Side-chain chemistry of a minibinder against a bacterial GH3 protein

The site on this GH3 auxin-responsive promoter family protein, from a Bacteroidales bacterium, posed a problem of mixed chemistry. Its helices and loops presented phenylalanines, leucines, prolines and tyrosines alongside acidic and basic side chains, so a partner had to cover a greasy surface while accommodating the charges around it.

The target sequence was: MSAKFLTPLFSLYNKDRLEEIREACAMPYDAQNELLFEMLSDAASTEWGKRYRFSRIHSYDDFRQRLPLQQYEDILPYVQRMMAGEGNLLWPGTCKYFVPAGEKNLASHLLPITRDALMDNFYEGIYDSMAMYLKDKGEDSKLFDSFSLWIGASKRDQVYRNLSNILIKEAPFPQSLFIRPQSPVNKSNAHSELEVLLEESQKGQVSNIQGRPHRYFDFLKYAEQKTGKSGIKNILPQVEVFFHRGKPTRAYLQQAPIQDIDYHASFCTAEGFFGMQGKLGEDAMLLHMDAGIFYEFIPVDAELKAENVVPLEEVQLNQAYRMIISTRAGLWRYLSEGPAIVFVSNRPYKFYIQ

The starting design, an 83-residue minibinder, was: MLSEEEKEERIKLFRNFFKQVNKFFDDGEFRFTEEEIDKLLEVFFGKGSVRFNRKTFYALDDLVEEIKEKKLKKKKKKKKKKK

Predicted complex (target, then binder):
């Protein structure tokens, strides 16, 4: 089964979006400021927006003077109220999803995942990654002629506490037509989940795979054993690329059988989608600066004080920073719990994960 | 800006897309009447710009969800009448 009828619409979307990305890269501070004030306007009537009087914020200087820097313990009382179903607290409306920020120490840090964050940041980032891939491949790619295989998490009781599964569940129309499976796989064990995923992957033609590297490895090994075929291209003949949210491609390739497909990396955590490869073969990632996240930065060695925080325009190249993010998930001047980054260019802004 | 020819081409593309959705998922959840397709087209093209971006697709998704909700309510009423 082919998805070829999707290609004209998604190709047109990508053409227009690539122009927007080019414009934002040329005018990054305008893109960031515009996004900031849209977020402040949208959240002005929330409890948080009233407390810090968002309606009176007219400049970045106003913003940084009125809003405190936040760590998880500072937002925890609000997150607990949001989990209890209370709306209009840190972001307009109610929030259905709360996802662990990470493993171990961060597993108890539940971060809200709002619909606006999904639409304006997470999905936009995934589709921008596809747009970057298509920019490189041009007419050699049939990416939208076939379906996208999205590999979710394996744990049944936490299906909706995992970003990968939420992304499958909440995918908006018309992008939801492109995605397989159309609902998160909900099985009690990893073997049953991989069996369902393989079955879904065989119902139609698949051009790309989305997910985390270890889940892709699990799928590939299971599919090779089950089908008796060697290599992802023999299992999925139309597959072109693995879009992965994880460690650099080089480390992946050294630990896995060589596959005759492209690999396209992005930097995405429960906090947000922060960047993606702008070009195949380049490890530095393009900052995702015009889609639902306003960025501030603090040098990794600096104390968490307002005087040490700088906006994007004051970032120094080749210096390690921790991100301080404001998001459409209701994070406001929040110290990221993810890895530090190092900027290596500024037109466009590109970074390495430290 | 888009020329009138480019606008017409995008309108045709969008209408054909919805017709293919109906045909592709003929026993699925995305069956749109011609009236519903006209309404979807009017939301985008009645504003004078047909540029597709994040806000356009967000608005499209909202309207599609509204249509699906109305159809779900009609199915529930039919089930109650059969009981």

All structures and binding effects described here were predicted by computation, and none was measured.

The first mutant combined R10W and F57M and was predicted to boost binding. In the binder's first helix, R10 had lain against target L12 and paired with target D16; tryptophan kept the leucine contact and gave up the salt bridge. In the third helix, M57 retained the phenylalanine's contact with target Y13 and also reached Q175. A broad ring over a leucine and a more pliable chain beside a tyrosine were both plausible gains, although this comparison could not separate them. The double mutant became the current lead.

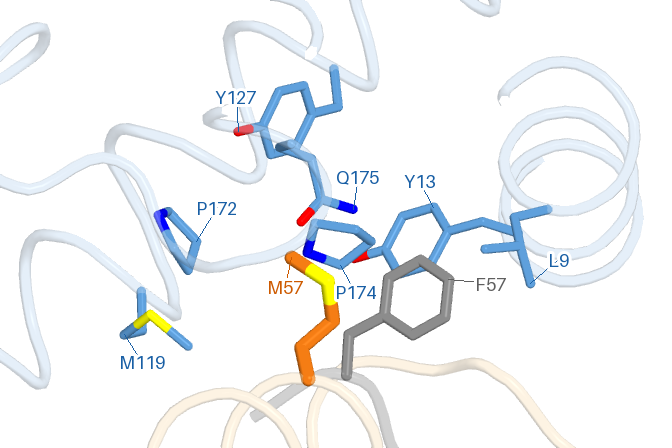
F57M is shown among target residues including Y13, Y127 and Q175, with the old side chain gray, the new one orange and the target's residues blue. Each close-up shows one of several predicted models, with close polar atoms joined by dashes; the discussion ignores those that don't recur across predictions.

Q20G together with Y58R was predicted to be neutral. Glycine in the first helix lost most of the contact that Q20 had made with target F5. In the third helix, arginine replaced the tyrosine's hydrogen bonds to target D116 and D120 with salt bridges, but it sat near the target's positive R115, and binder R54 lost its own bridge to D120. Gains and losses may have cancelled, and neither substitution was kept.

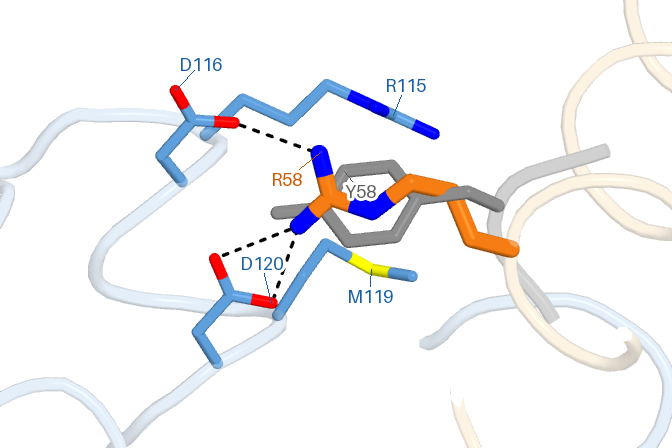
Y58R is shown with target R115, D116, M119 and D120.

W10H ranked lower than the current lead. Histidine still rested on target L12, but binder F44 lost contact with target L9, and binder F52 with target P174. The smaller, more polar ring probably covered the leucine less well and gave less support to the surrounding packing.

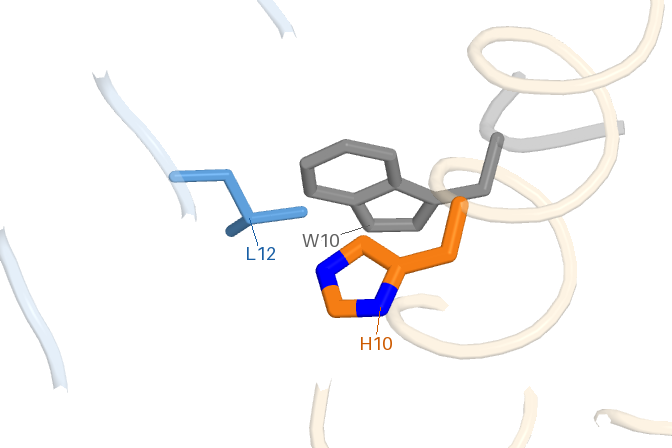
W10H is shown beside target L12.

The pair F17H and F18H was predicted to diminish binding severely. From the first helix, F17 had reached target F5, L6, L9, F173 and P174, while F18 leaned on F173. The mutant could not be placed reliably on the target, so its contacts were unknown. The likely difficulty was burying two polar imidazoles in a patch with few hydrogen-bonding partners, though the share of each was unresolved.

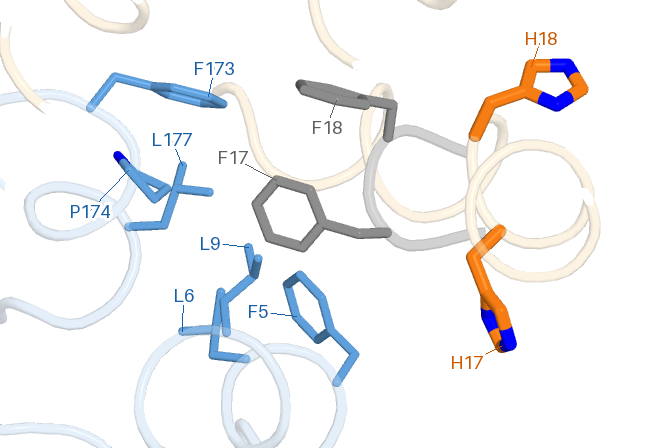
F17H and F18H are laid onto the earlier design's pose, near target F5, L6, L9, F173, P174 and L177.

R54M, in the third helix, was predicted to be beneficial. The arginine had formed salt bridges with target D120 and E124 and a hydrogen bond to the backbone of D290, while lying close to the like charge of target R17. Methionine instead settled against target M119, Y123, E124 and Y127. Despite the nearby acids, this spot apparently preferred a flexible nonpolar chain that could use the tyrosine surfaces and escape the repulsion. This mutant took over as the current lead.

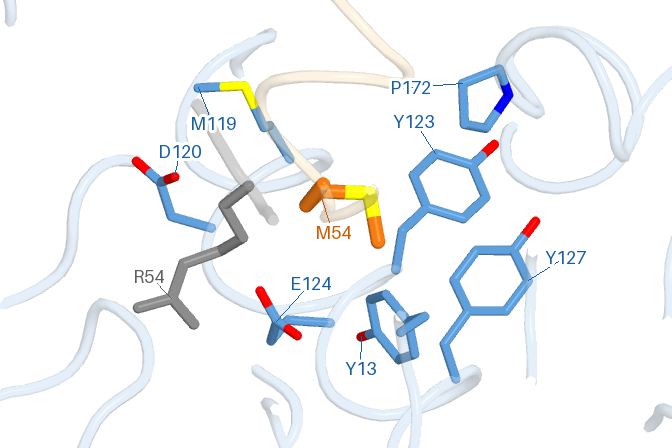
R54M is shown with target residues including M119, D120, Y123, E124 and Y127.

The loop substitution F52W ranked lower. Phenylalanine had nestled among target L9, F10, L12 and P174. Tryptophan added a hydrogen bond to the backbone of L9 and touched Y13, but lost F10, and binder V50 came away from target L12. The larger ring seemed to fit less well, at a cost that the new hydrogen bond did not repay.

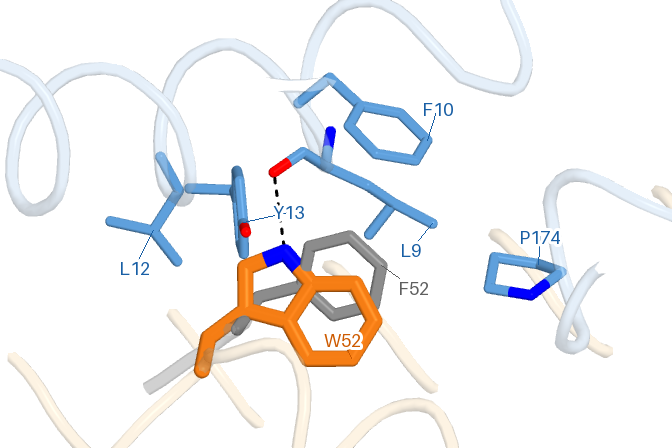
F52W is shown among target L9, F10, L12, Y13 and P174.

W10R, which restored the starting residue, was predicted to be deleterious. Arginine kept the contact with target L12 and recovered the salt bridge to D16, but it also approached the positive K15. Because it was made alone, this reversal showed that tryptophan was favored here in its own right. Together with the histidine result, it suggested that nonpolar coverage of L12 was worth more than an ion pair.

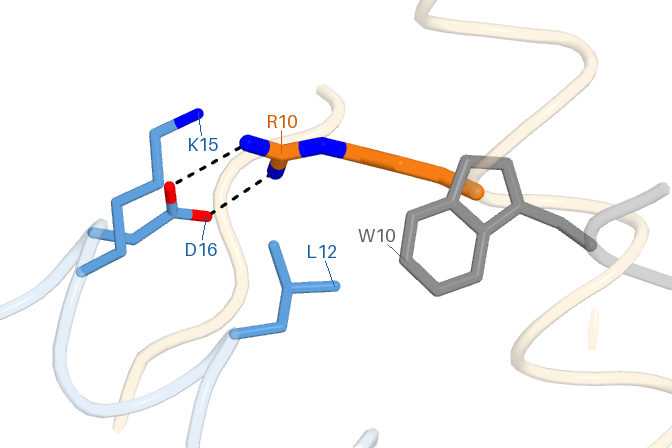
W10R is shown with target L12, K15 and D16.

A mutant carrying F30L and Y58R ranked about level with the current lead, which stayed in place. Binder F30 had reached from a loop to target F173 and L177, whereas leucine made no persistent contact. R58 again paired with target D116 and D120, giving up the tyrosine's packing against Y123 and P172, and binder D61 gained a salt bridge to target R115. Better charge pairing may have offset the lost nonpolar contacts, or both effects may simply have been small.

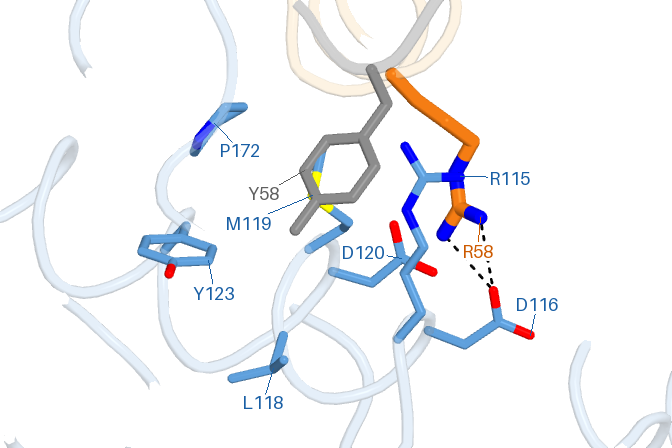
Y58R is shown with target residues including R115, D116, D120, Y123 and P172.

Combining F32Y with M54F was predicted to diminish binding sharply. Loop residue 32 only grazed target F173, with or without the hydroxyl. F54 kept target Y123, E124 and Y127 and exchanged M119 for Y13 and P172, while elsewhere binder V21 lost target L177 and binder F24 lost target F147 and F178. A rigid ring at 54 may have disturbed the seating of the first helix, although a penalty from the new hydroxyl could not be excluded.

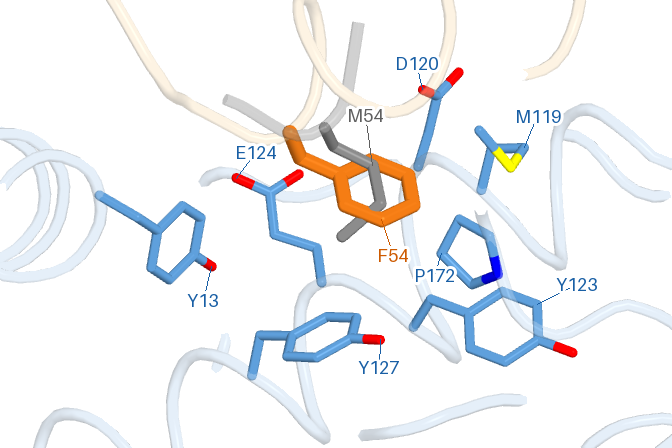
M54F is shown among target residues including Y13, M119, Y123, Y127 and P172.

L13I with Y58R ranked higher, and both substitutions passed into the current lead. Isoleucine in the first helix touched target P8, as leucine had. R58 formed a salt bridge with target D116 and stayed against M119, and binder D61 again gained a bridge to target R115, perhaps easing the repulsion between the two arginines. This charge network was an attractive explanation, but Y58R had appeared in two neutral pairs and was never tested alone, so the credit belonged to the combination.

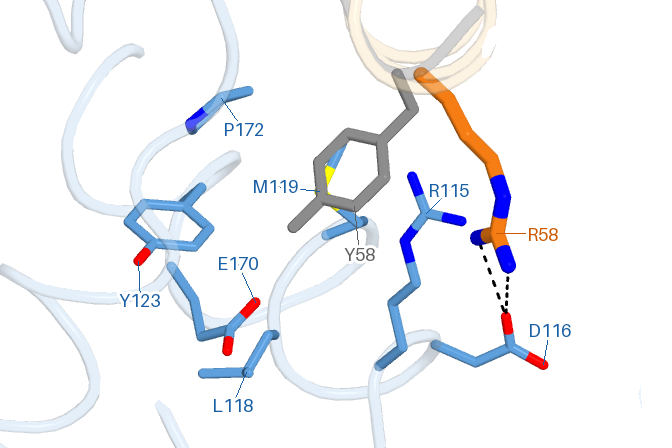
Y58R is shown with target residues including R115, D116, M119 and Y123.

D62E, in the third helix, was predicted to leave binding essentially unchanged and was not retained. Aspartate had formed a salt bridge with target R115, while the longer glutamate found no lasting partner. That bridge apparently contributed little, possibly because binder D61 already engaged the same arginine.

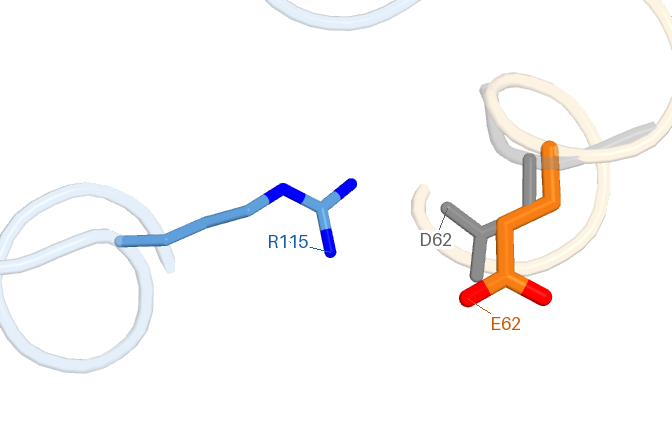
D62E is shown beside target R115.

The mutant with Q20G and N53A ranked far lower. Binder Q20 had rested on target F5, and N53, in the loop just before the third helix, had only brushed target Y13. No dependable bound arrangement emerged after the change. Glycine can loosen a helix, but Q20G had been tolerated in an earlier pair, which cast suspicion on the alanine.

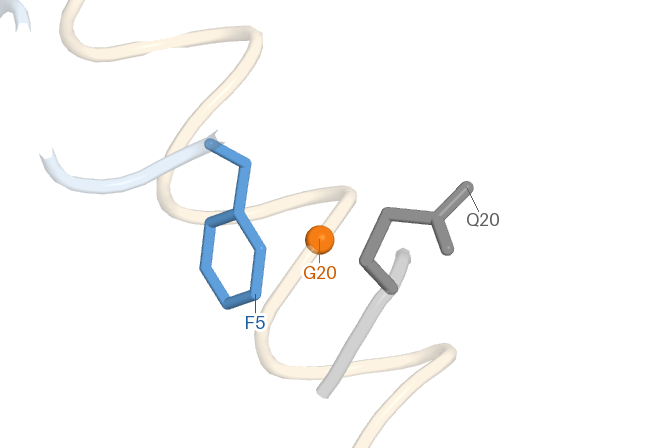
Q20G is shown beside target F5.

N53A alone was predicted to be strongly deleterious. Again the binder had no well-defined placement, so this substitution was sufficient for a large loss. The asparagine's marginal contact with target Y13 did not explain it. Asparagine often caps the start of a helix or stabilizes a turn, and N53 may have held its neighbors F52 and M54 in position, but that remained an inference.

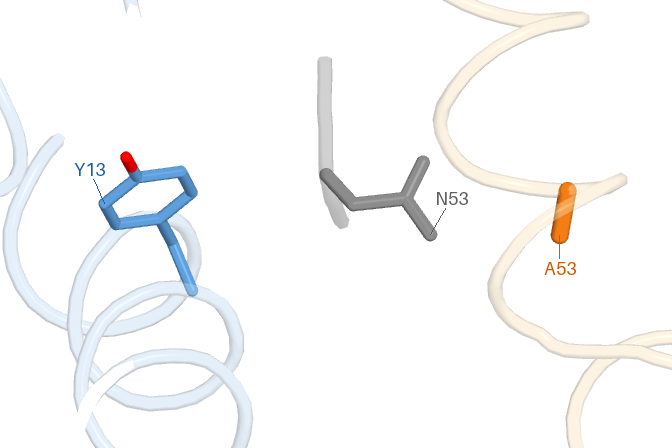
N53A is laid onto the earlier design's pose, next to target Y13.

With M57K, the design ranked far lower than the current lead. Methionine had been surrounded by target F10, Y13, Y127 and P172. Lysine kept only Y13 from that group and formed a salt bridge with E124, while binder F52 also lost target F10. The two side chains are similar in length and flexibility, so the probable cost lay in bringing a charge into an aromatic pocket and leaving much of it uncovered.

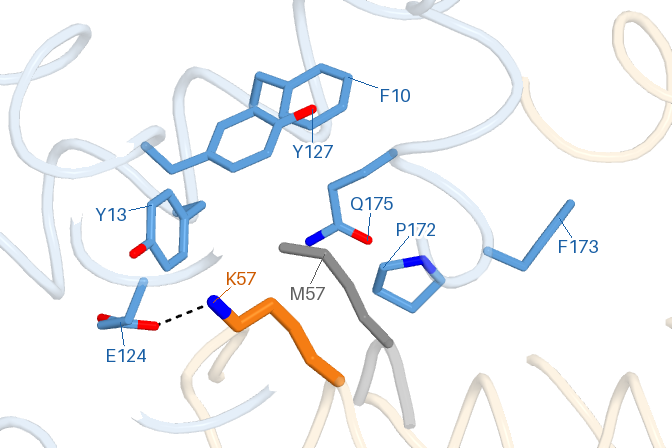
M57K is shown with target residues including F10, Y13, E124, Y127 and P172.

F52K paired with N53A was predicted to diminish binding greatly. The binder shifted on the target, and lysine abandoned the phenylalanine's contacts with target L9, F10, L12 and P174, scarcely reaching E20. A53 now lay against target Y13 and D16, with a backbone hydrogen bond to E20. Losing an aromatic anchor was plausibly harmful, but N53A had already done severe damage alone, so the lysine's share could not be judged.

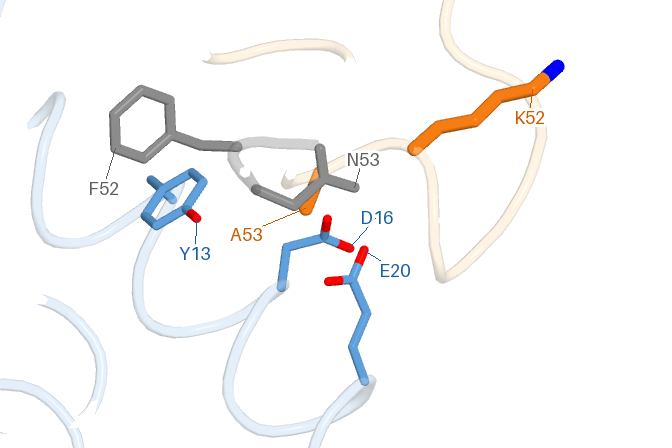
F52K and N53A are shown near target Y13, D16 and E20, with the old binder laid onto the new pose.

W10R with D62E ranked lower. Arginine once more touched target L12 and bridged to D16 beside the like charge of K15, while E62 let go of target R115. The result agreed with the single mutants, in which W10R had been unfavorable and D62E neutral, and so pointed to the loss of tryptophan.

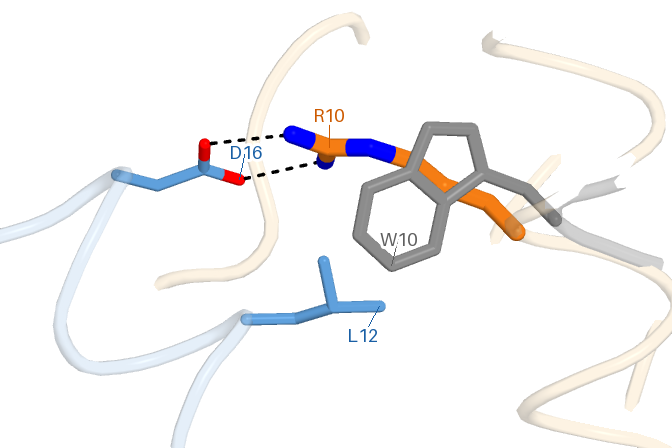
W10R is shown near target L12 and D16, with the old binder laid onto the new pose.

The best design overall carried R10W, L13I, R54M, F57M and Y58R. It ranked far higher than the starting design, and its interface was predicted with confidence.

Its sequence was: MLSEEEKEEWIKIFRNFFKQVNKFFDDGEFRFTEEEIDKLLEVFFGKGSVRFNMKTMRALDDLVEEIKEKKLKKKKKKKKKKK

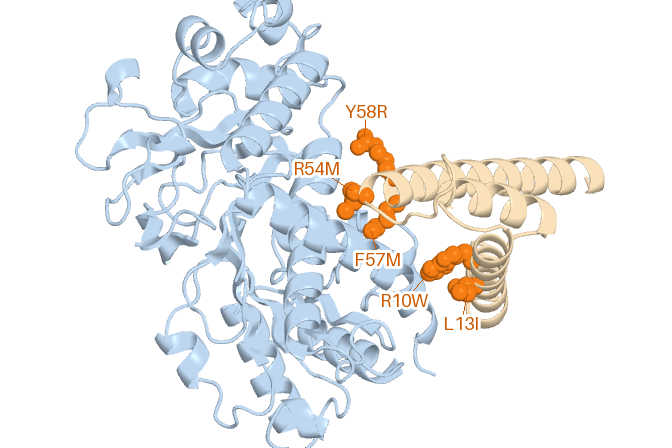
The whole final complex is shown with the target pale blue, the binder pale orange and the side chains that differ from the start as orange spheres.

Taken together, the predictions favored a broad nonpolar face on the binder. Aromatic residues carried much of it, with W10 over target L12, F17 and F18 against the patch formed by target F5, L6, L9, F173 and P174, and F52 among target L9, F10, L12 and P174. At binder positions 54 and 57 they favored flexible, uncharged methionines against the surface lined by target Y13, Y123 and Y127. Charge was accommodated where binder R58 and D61 met target D116 and R115, while position 62 accepted either acid. Asparagine was worth keeping at 53, although it hardly contacted the target.

The predictions argued against histidine or arginine at 10, paired histidines at 17 and 18, tryptophan at 52, alanine at 53, arginine at 54 and lysine at 57, and less conclusively against lysine at 52 and phenylalanine at 54. At positions 10, 54 and 57 alike, a side chain that made a salt bridge ranked lower than one that offered nonpolar packing.